Mutating a helical minibinder against a Mycoplasmatota thioredoxin family protein

The starting design was an 86-residue minibinder that laid its second and third helices against a loop-rich face of its target, a thioredoxin family protein from Mycoplasmatota. All structures and binding effects described here were inferred by computation, and none was measured.

Target sequence: MELKKIEITDFEKKLQTATKPILGIFFATWCPYCQENVPEVQAYLESSKLKGDAYLIQVENEMDVWAQDGEKKWALEVVPTYRIYDKNKLVWDQSGPVKPEKLVKALQNRFTK

Starting binder sequence: NNEAEELVSRREYLRLRARARGFLRQAIYGDREYIEEMVRNMAGQLSREELLVFEEILKKFREKYRNDPRYRRAIELTMEFLRELQ

Predicted starting complex, target first:
Amino acid sequence: MELKKIEITDFEKKLQTATKPILGIFFATWCPYCQENVPEVQAYLESSKLKGDAYLIQVENEMDVWAQDGEKKWALEVVPTYRIYDKNKLVWDQSGPVKPEKLVKALQNRFTK
Amino acid sequence: NNEAEELVSRREYLRLRARARGFLRQAIYGDREYIEEMVRNMAGQLSREELLVFEEILKKFREKYRNDPRYRRAIELTMEFLRELQ
Repeated sequence: MELKKIEITDFEKKLQTATKPILGIFFATWCPYCQENVPEVQAYLESSKLKGDAYLIQVENEMDVWAQDGEKKWALEVVPTYRIYDKNKLVWDQSGPVKPEKLVKALQNRFTK
Repeated sequence: NNEAEELVSRREYLRLRARARGFLRQAIYGDREYIEEMVRNMAGQLSREELLVFEEILKKFREKYRNDPRYRRAIELTMEFLRELQ
């Protein structure tokens, strides 16, 4: 499974038209946890045989994504954040660093082989 | 007139403010060493002019969050580490 960088507005469009589950990874370049955990997750996803749509969303310049600001569409608590959407609904969410094995297992439960 | 606001365009200012806001949302959960690393990463991505504007934005947030101990600590540490880099 390959991660593709996407703008958040295009990611929203992908969610609205998707017929299969989608993985979204929200990150910021100033974030040390992101710098460590996202490449680790990427390596596990690439070594897996999972197939599906997966995206990287860089959020540090977005004015309206943080839950603490009362924003309700994305409502991010921290970065990195890992989310699985199915039929434009959030079905799995991890705020903060993730053990790659946990994410792969969550994907295996929802993505077709 | 804020001299820092004259160093960048309005669009750049709004992006730096968004960046500062997200940075602080994360920093309030960090220990000193994590915040230092966050600052080093962010400072390496900004020009000298952008860093001056970023610090002025932090001063505004310091006033806004003056009654929130988590934000006061995060902002003070961030500004301390920024000064050490300069």

Helix 2 ran along the target's loop residues Glu60, Asn61, Met63, Trp66, Val78 and Val79 and reached the helical Gln68 and Asp69. Helix 3 covered target Thr29, Pro32, Tyr33 and Gln35, and both helices leaned on target Trp30. From helix 5, binder Tyr71 hydrogen-bonded to target Gln68. Each trial mutated the binder and was compared with the reference, the best design up to that point.

The first trial, Arg19Asn + Arg25Leu in helix 2, was predicted to be advantageous and became the reference. Asn19 gave up a salt bridge to target Glu60, kept the backbone hydrogen bond and packing there, and added hydrogen bonds to target Trp30 and Asn61. Leu25 lost a salt bridge to target Asp69 but still lay against Trp66 and Gln68. Elsewhere, binder Arg21, Tyr29 and Gln45 each lost a contact. Short-range polar bonds and nonpolar packing may suit these spots better than long, charged chains, though neither mutation was tested alone.

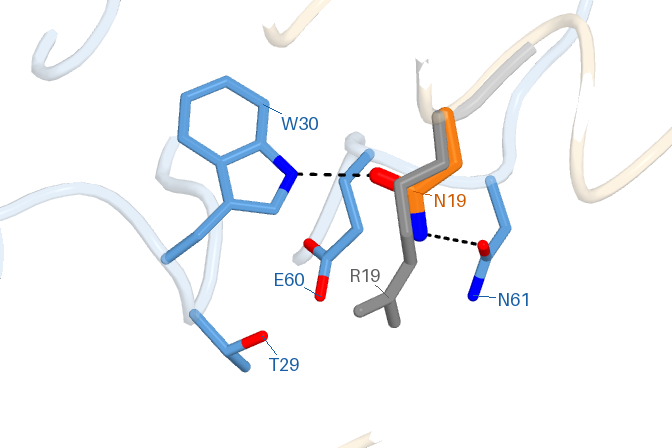
Arg19Asn beside target Trp30, Glu60 and Asn61, with the old side chain gray, the new one orange and target residues blue. In every panel, a dashed line is a polar contact in that particular model; the text follows the consensus of the predictions, so the two can differ.

Asn41Gly, in helix 3, scored far below the reference. The asparagine had rested on target Trp30 and hydrogen-bonded to its backbone and to target Gln35, whereas glycine only grazed Trp30. Losing that anchor probably explains the drop, and glycine also tends to loosen helices.

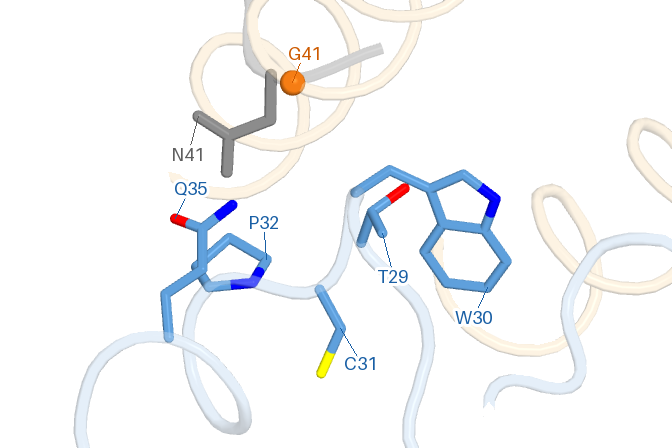
Asn41Gly near target Trp30, Pro32 and Gln35.

Gln26Asn, in helix 2, was expected to help and was carried into the new reference. The shorter amide stopped packing on target Val79 but kept the hydrogen bond to its backbone and the packing on target Trp30 and Val78. Binder Tyr29 also regained its contact with Val78. Making the same bond with one less methylene may let the helix sit more comfortably.

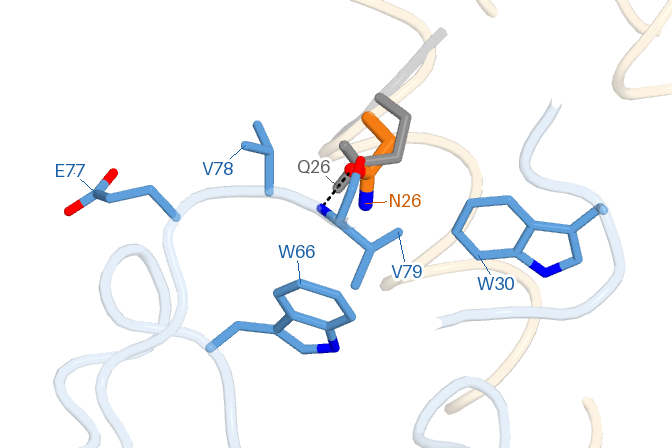
Gln26Asn among target Trp30, Val78 and Val79.

Phe23Ile, in helix 2, was predicted to be damaging. Both side chains touched target Trp30, and small shifts elsewhere offered no clear explanation. A flat aromatic ring plausibly meets the indole better than a branched aliphatic group does.

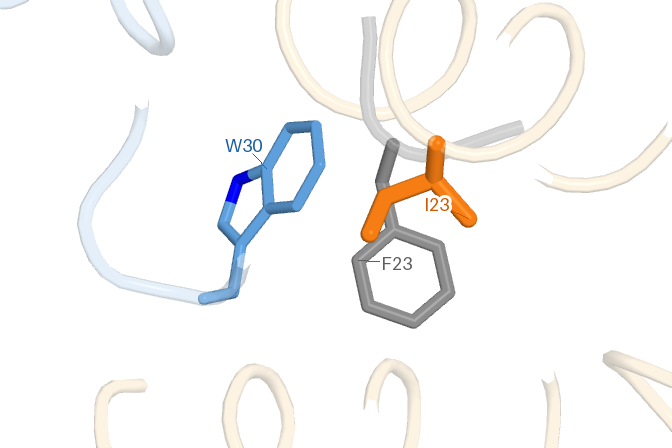
Phe23Ile against target Trp30.

Arg21Tyr, also in helix 2, scored level with the reference, which was retained. Tyrosine replaced the salt bridge to target Asp69 with a hydrogen bond and packed on target Trp66 and Gln68. Binder Tyr29 gained a hydrogen bond to target Glu77 while binder Tyr71 lost its bond to Gln68, so the exchanges may have cancelled.

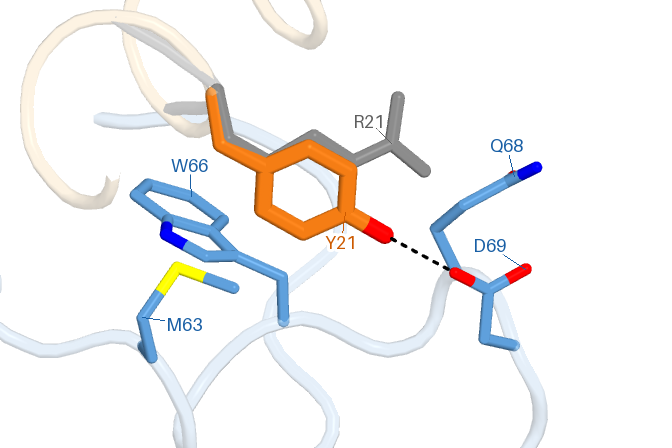
Arg21Tyr near target Trp66, Gln68 and Asp69.

The helix 3 pair Met38Val + Asn41His was expected to hurt badly. Val38 still contacted target Trp30 and Pro32. His41 packed on target Thr29 and Trp30, but bonded to the Thr29 backbone in place of the Trp30 backbone and Gln35. Binder Tyr34 also lost its hydrogen bond to the target. The glycine result makes position 41 a suspect, although the valine could share the blame.

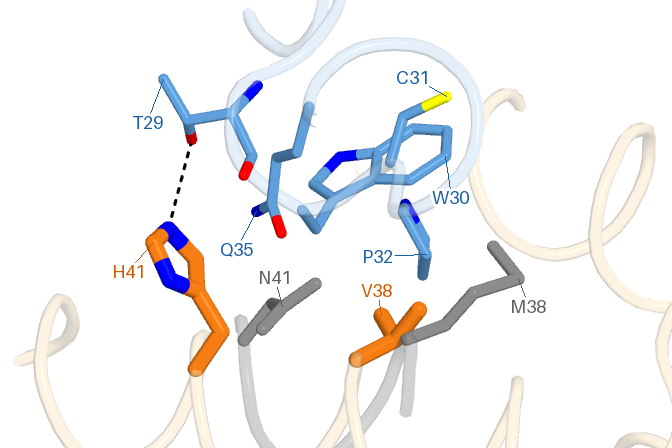
Met38Val + Asn41His around target Thr29, Trp30, Pro32 and Gln35.

Glu37Gly was predicted to be tolerated, without displacing the reference. Glutamate had only packed on target Pro32, and glycine scarcely reached the target. Unlike Asn41 one turn along helix 3, this side chain seemed dispensable.

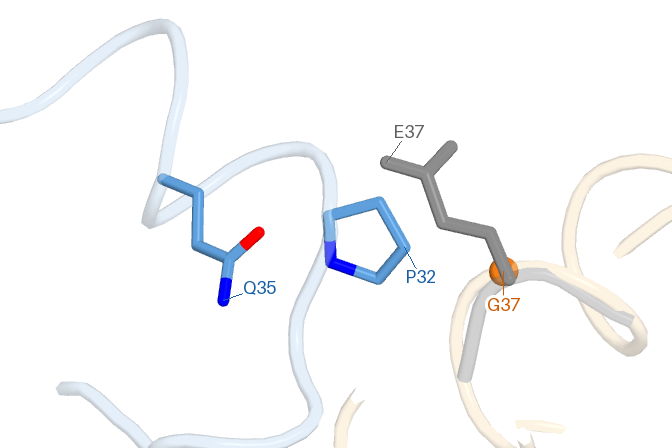
Glu37Gly near target Pro32 and Gln35.

Arg21Gln + Tyr34Leu scored well below the reference, a large loss. Gln21 abandoned target Asp69 and rested on target Gln68. In helix 3, Leu34 still covered target Pro32 and Tyr33 but could not hydrogen-bond to the Tyr33 backbone. Each mutation removed a polar link, and this trial could not apportion the cost.

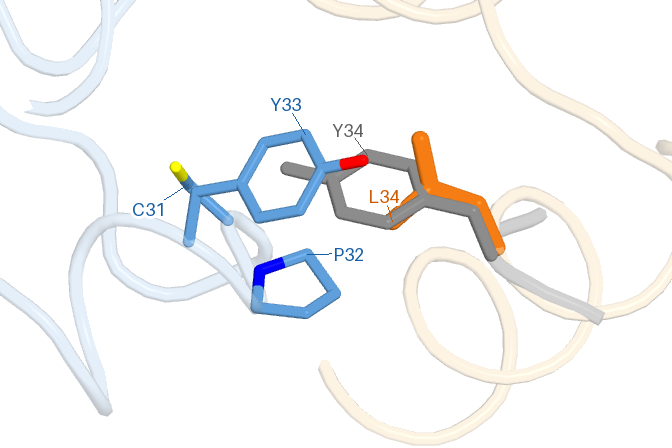
Tyr34Leu beside target Pro32 and Tyr33.

For Asn19Thr + Tyr34Arg, the prediction was severe damage. Thr19 kept hydrogen bonds to target Glu60 and Asn61 but lost the one to target Trp30. Arg34 lay on target Pro32 and Tyr33 without the backbone bond, and binder Glu37 came close to the like-charged target Glu36. Any of these changes might have contributed.

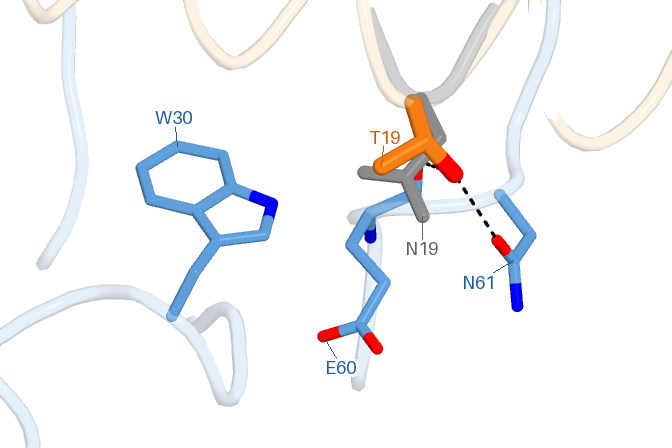
Asn19Thr near target Trp30, Glu60 and Asn61.

Phe23Tyr + Glu37Gln was predicted to be tolerated and left the reference in place. Tyr23 stayed on target Trp30 and Gln37 on target Pro32, though binder Met42 slipped off Trp30. This fitted a preference for a ring at 23 and little need for a negative charge at 37.

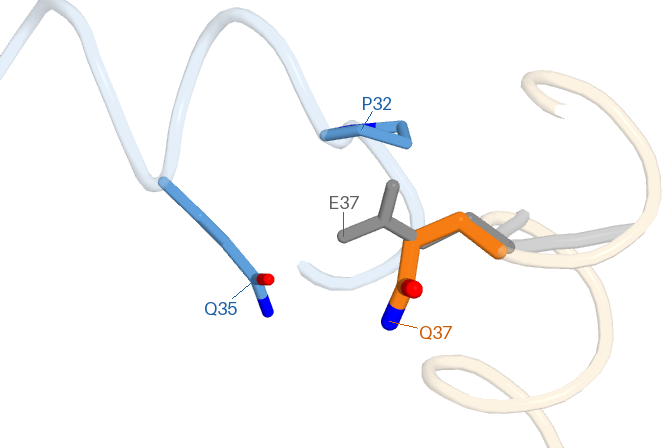
Glu37Gln near target Pro32 and Gln35.

Tyr34Phe was predicted to be highly damaging. The ring still packed on target Pro32 and Tyr33, but the hydrogen bond to the Tyr33 backbone disappeared. Since only a hydroxyl had been removed, this was strong evidence that the bond mattered and that packing alone was insufficient.

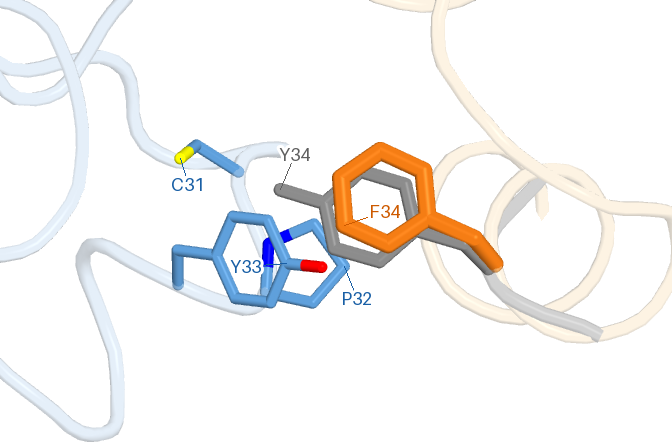
Tyr34Phe against target Pro32 and Tyr33.

Arg21Lys made no appreciable difference to predicted binding and was not adopted. Lysine packed less against target Asp69 but preserved the salt bridge, suggesting that either cation could serve this carboxylate.

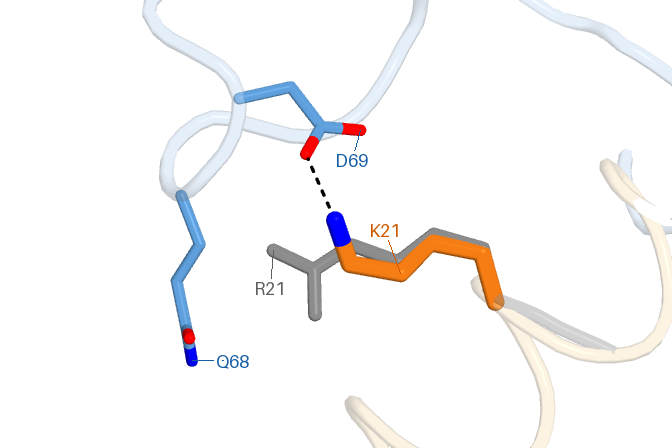
Arg21Lys near target Gln68 and Asp69.

Tyr34Arg on its own scored far below the reference. Arginine kept the packing on target Pro32 and Tyr33 and lost the backbone bond, and a new hydrogen bond from binder Arg15 to target Asn61 did not compensate. This mutation was therefore sufficient to account for a large loss in the earlier pairing with Asn19Thr.

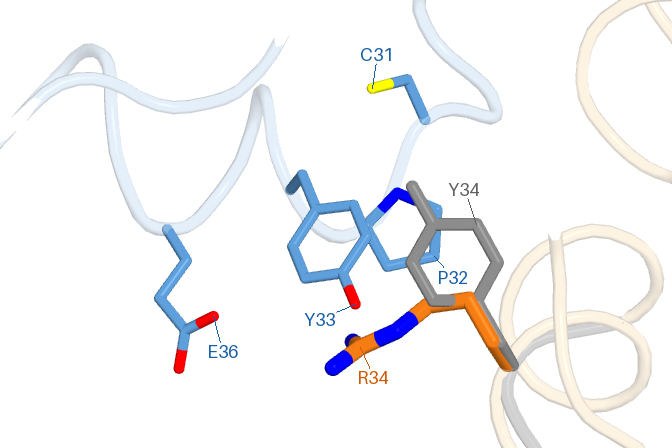
Tyr34Arg near target Pro32, Tyr33 and Glu36.

Leu14Ala + Arg15Glu, early in helix 2, was expected neither to help nor to hurt, so the reference stood. Ala14 nearly lost touch with target Met63, while Glu15 lay on target Asn61 as arginine had. Accepting both a truncation and a charge reversal suggested an undemanding edge of the interface.

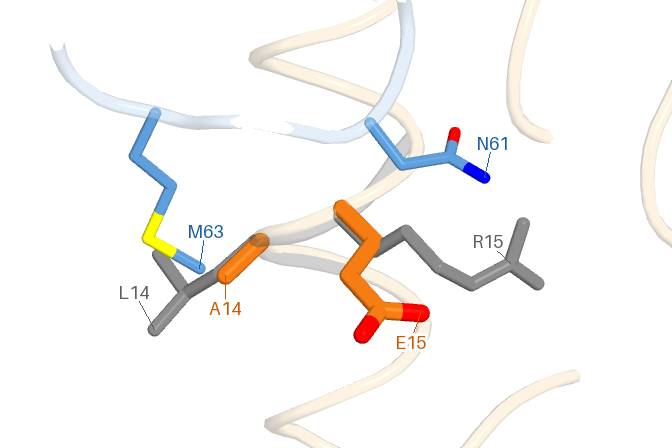
Leu14Ala + Arg15Glu beside target Asn61 and Met63.

Ile28Val, in helix 2, scored about the same as the reference and was set aside. Isoleucine had only brushed target Gln68 and valine made no lasting contact, so there was apparently little to lose.

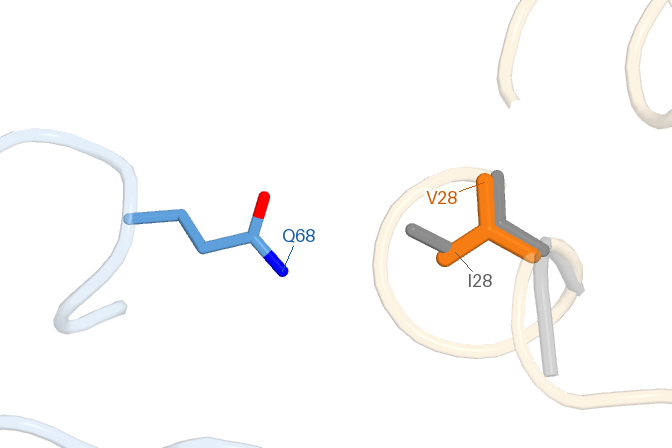
Ile28Val near target Gln68.

Gly22Met, in the middle of helix 2, was expected to hurt considerably. Glycine had sat just within reach of target Trp30 and Trp66, and methionine contacted both, along with target Val78 and Val79. The extra contacts do not explain the loss, but the side chain may have crowded a spot where the helix needs to approach closely.

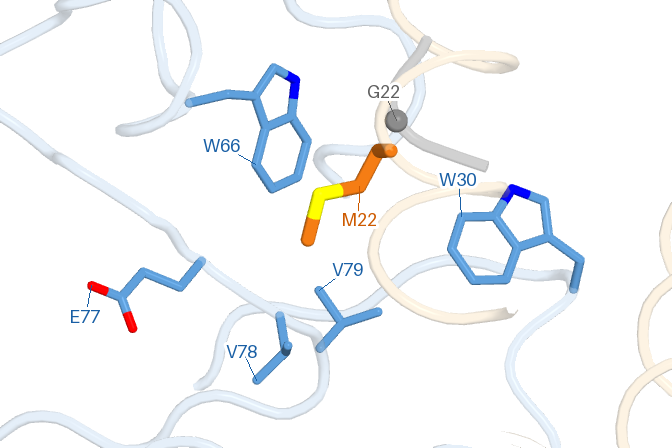
Gly22Met among target Trp30, Trp66, Val78 and Val79.

Asn19Ala + Glu37Arg scored below the reference. Ala19 kept only the backbone bond to target Glu60, losing the hydrogen bonds to target Trp30 and Asn61. Arg37 stayed on target Pro32 and gained a salt bridge to target Glu36, and binder Gln45 gained bonds to target Thr29. Given the earlier tolerance at 37, the missing asparagine was the likelier cause, though it was not isolated.

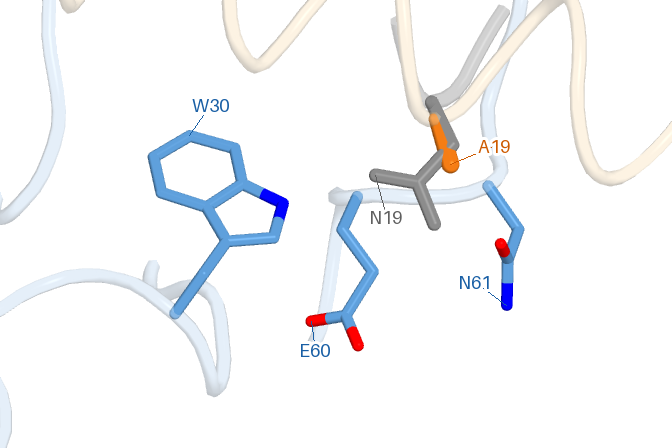
Asn19Ala near target Trp30, Glu60 and Asn61.

Asn26Lys + Asn41His was predicted to be very damaging. The variant could not be placed reliably on the target, so its contacts were unknown. It replaced two amides that had bonded to the target backbone, at Val79 and Trp30 respectively, and bulkier residues may have disturbed the seating of both helices.

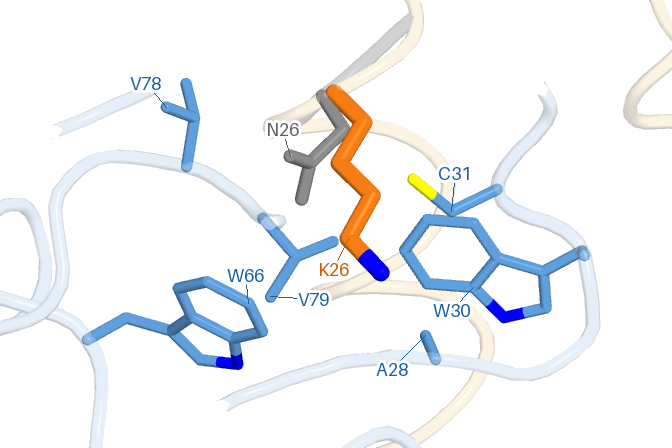
Asn26Lys near target Trp30, Val78 and Val79, with the variant laid onto the earlier design's pose.

Leu14Val + Arg15Leu was predicted to be tolerated but brought no gain. Val14 remained on target Met63, while Leu15 largely withdrew from target Asn61 and binder Ala18 picked up that contact. Binder Met42 lost its packing on target Trp30. This end of helix 2 again looked permissive.

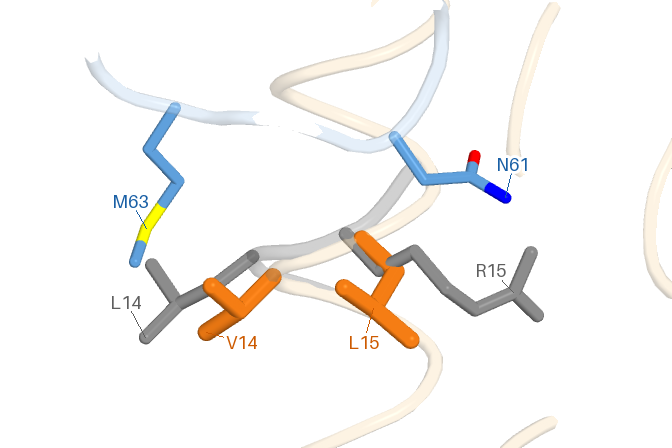
Leu14Val + Arg15Leu beside target Asn61 and Met63.

The best design overall was thus the reference established in the third trial, carrying Arg19Asn + Arg25Leu + Gln26Asn. It scored far above the starting design, and its interface was predicted with confidence.

Final binder sequence: NNEAEELVSRREYLRLRANARGFLLNAIYGDREYIEEMVRNMAGQLSREELLVFEEILKKFREKYRNDPRYRRAIELTMEFLRELQ

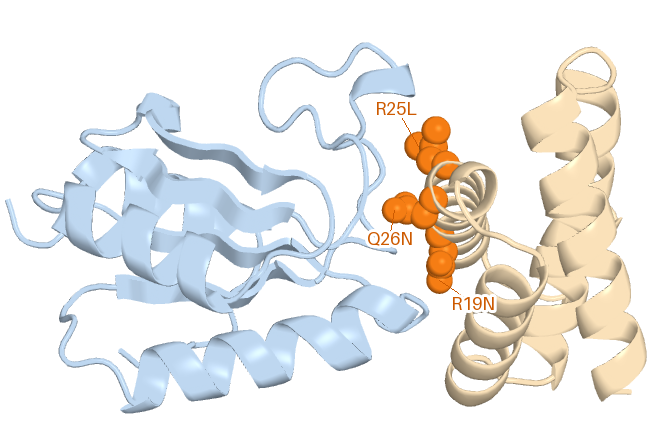
The whole final complex, with the target pale blue, the binder pale orange and side chains that differ from the start as orange spheres.

Against this target, the predictions favor a close fit around its Trp30, secured by neutral side chains that hydrogen-bond to the target backbone. The clearest requirements in the binder were Tyr34, whose hydroxyl appeared to hold the backbone of target Tyr33, and Asn41, which bridged target Trp30 and Gln35. Asparagine was preferred to glutamine at 26, facing target Val79, and an aromatic ring to isoleucine at 23, on target Trp30. Asn19 and Leu25 were favored as a pair over the original arginines. Position 21 accepted arginine, lysine or tyrosine, each able to engage target Asp69, while 14, 15, 28 and 37 appeared to leave room for variation. The predictions argue against bulk at binder Gly22, against replacing Tyr34 or Asn41, and against assuming that an added salt bridge or more packing will improve binding.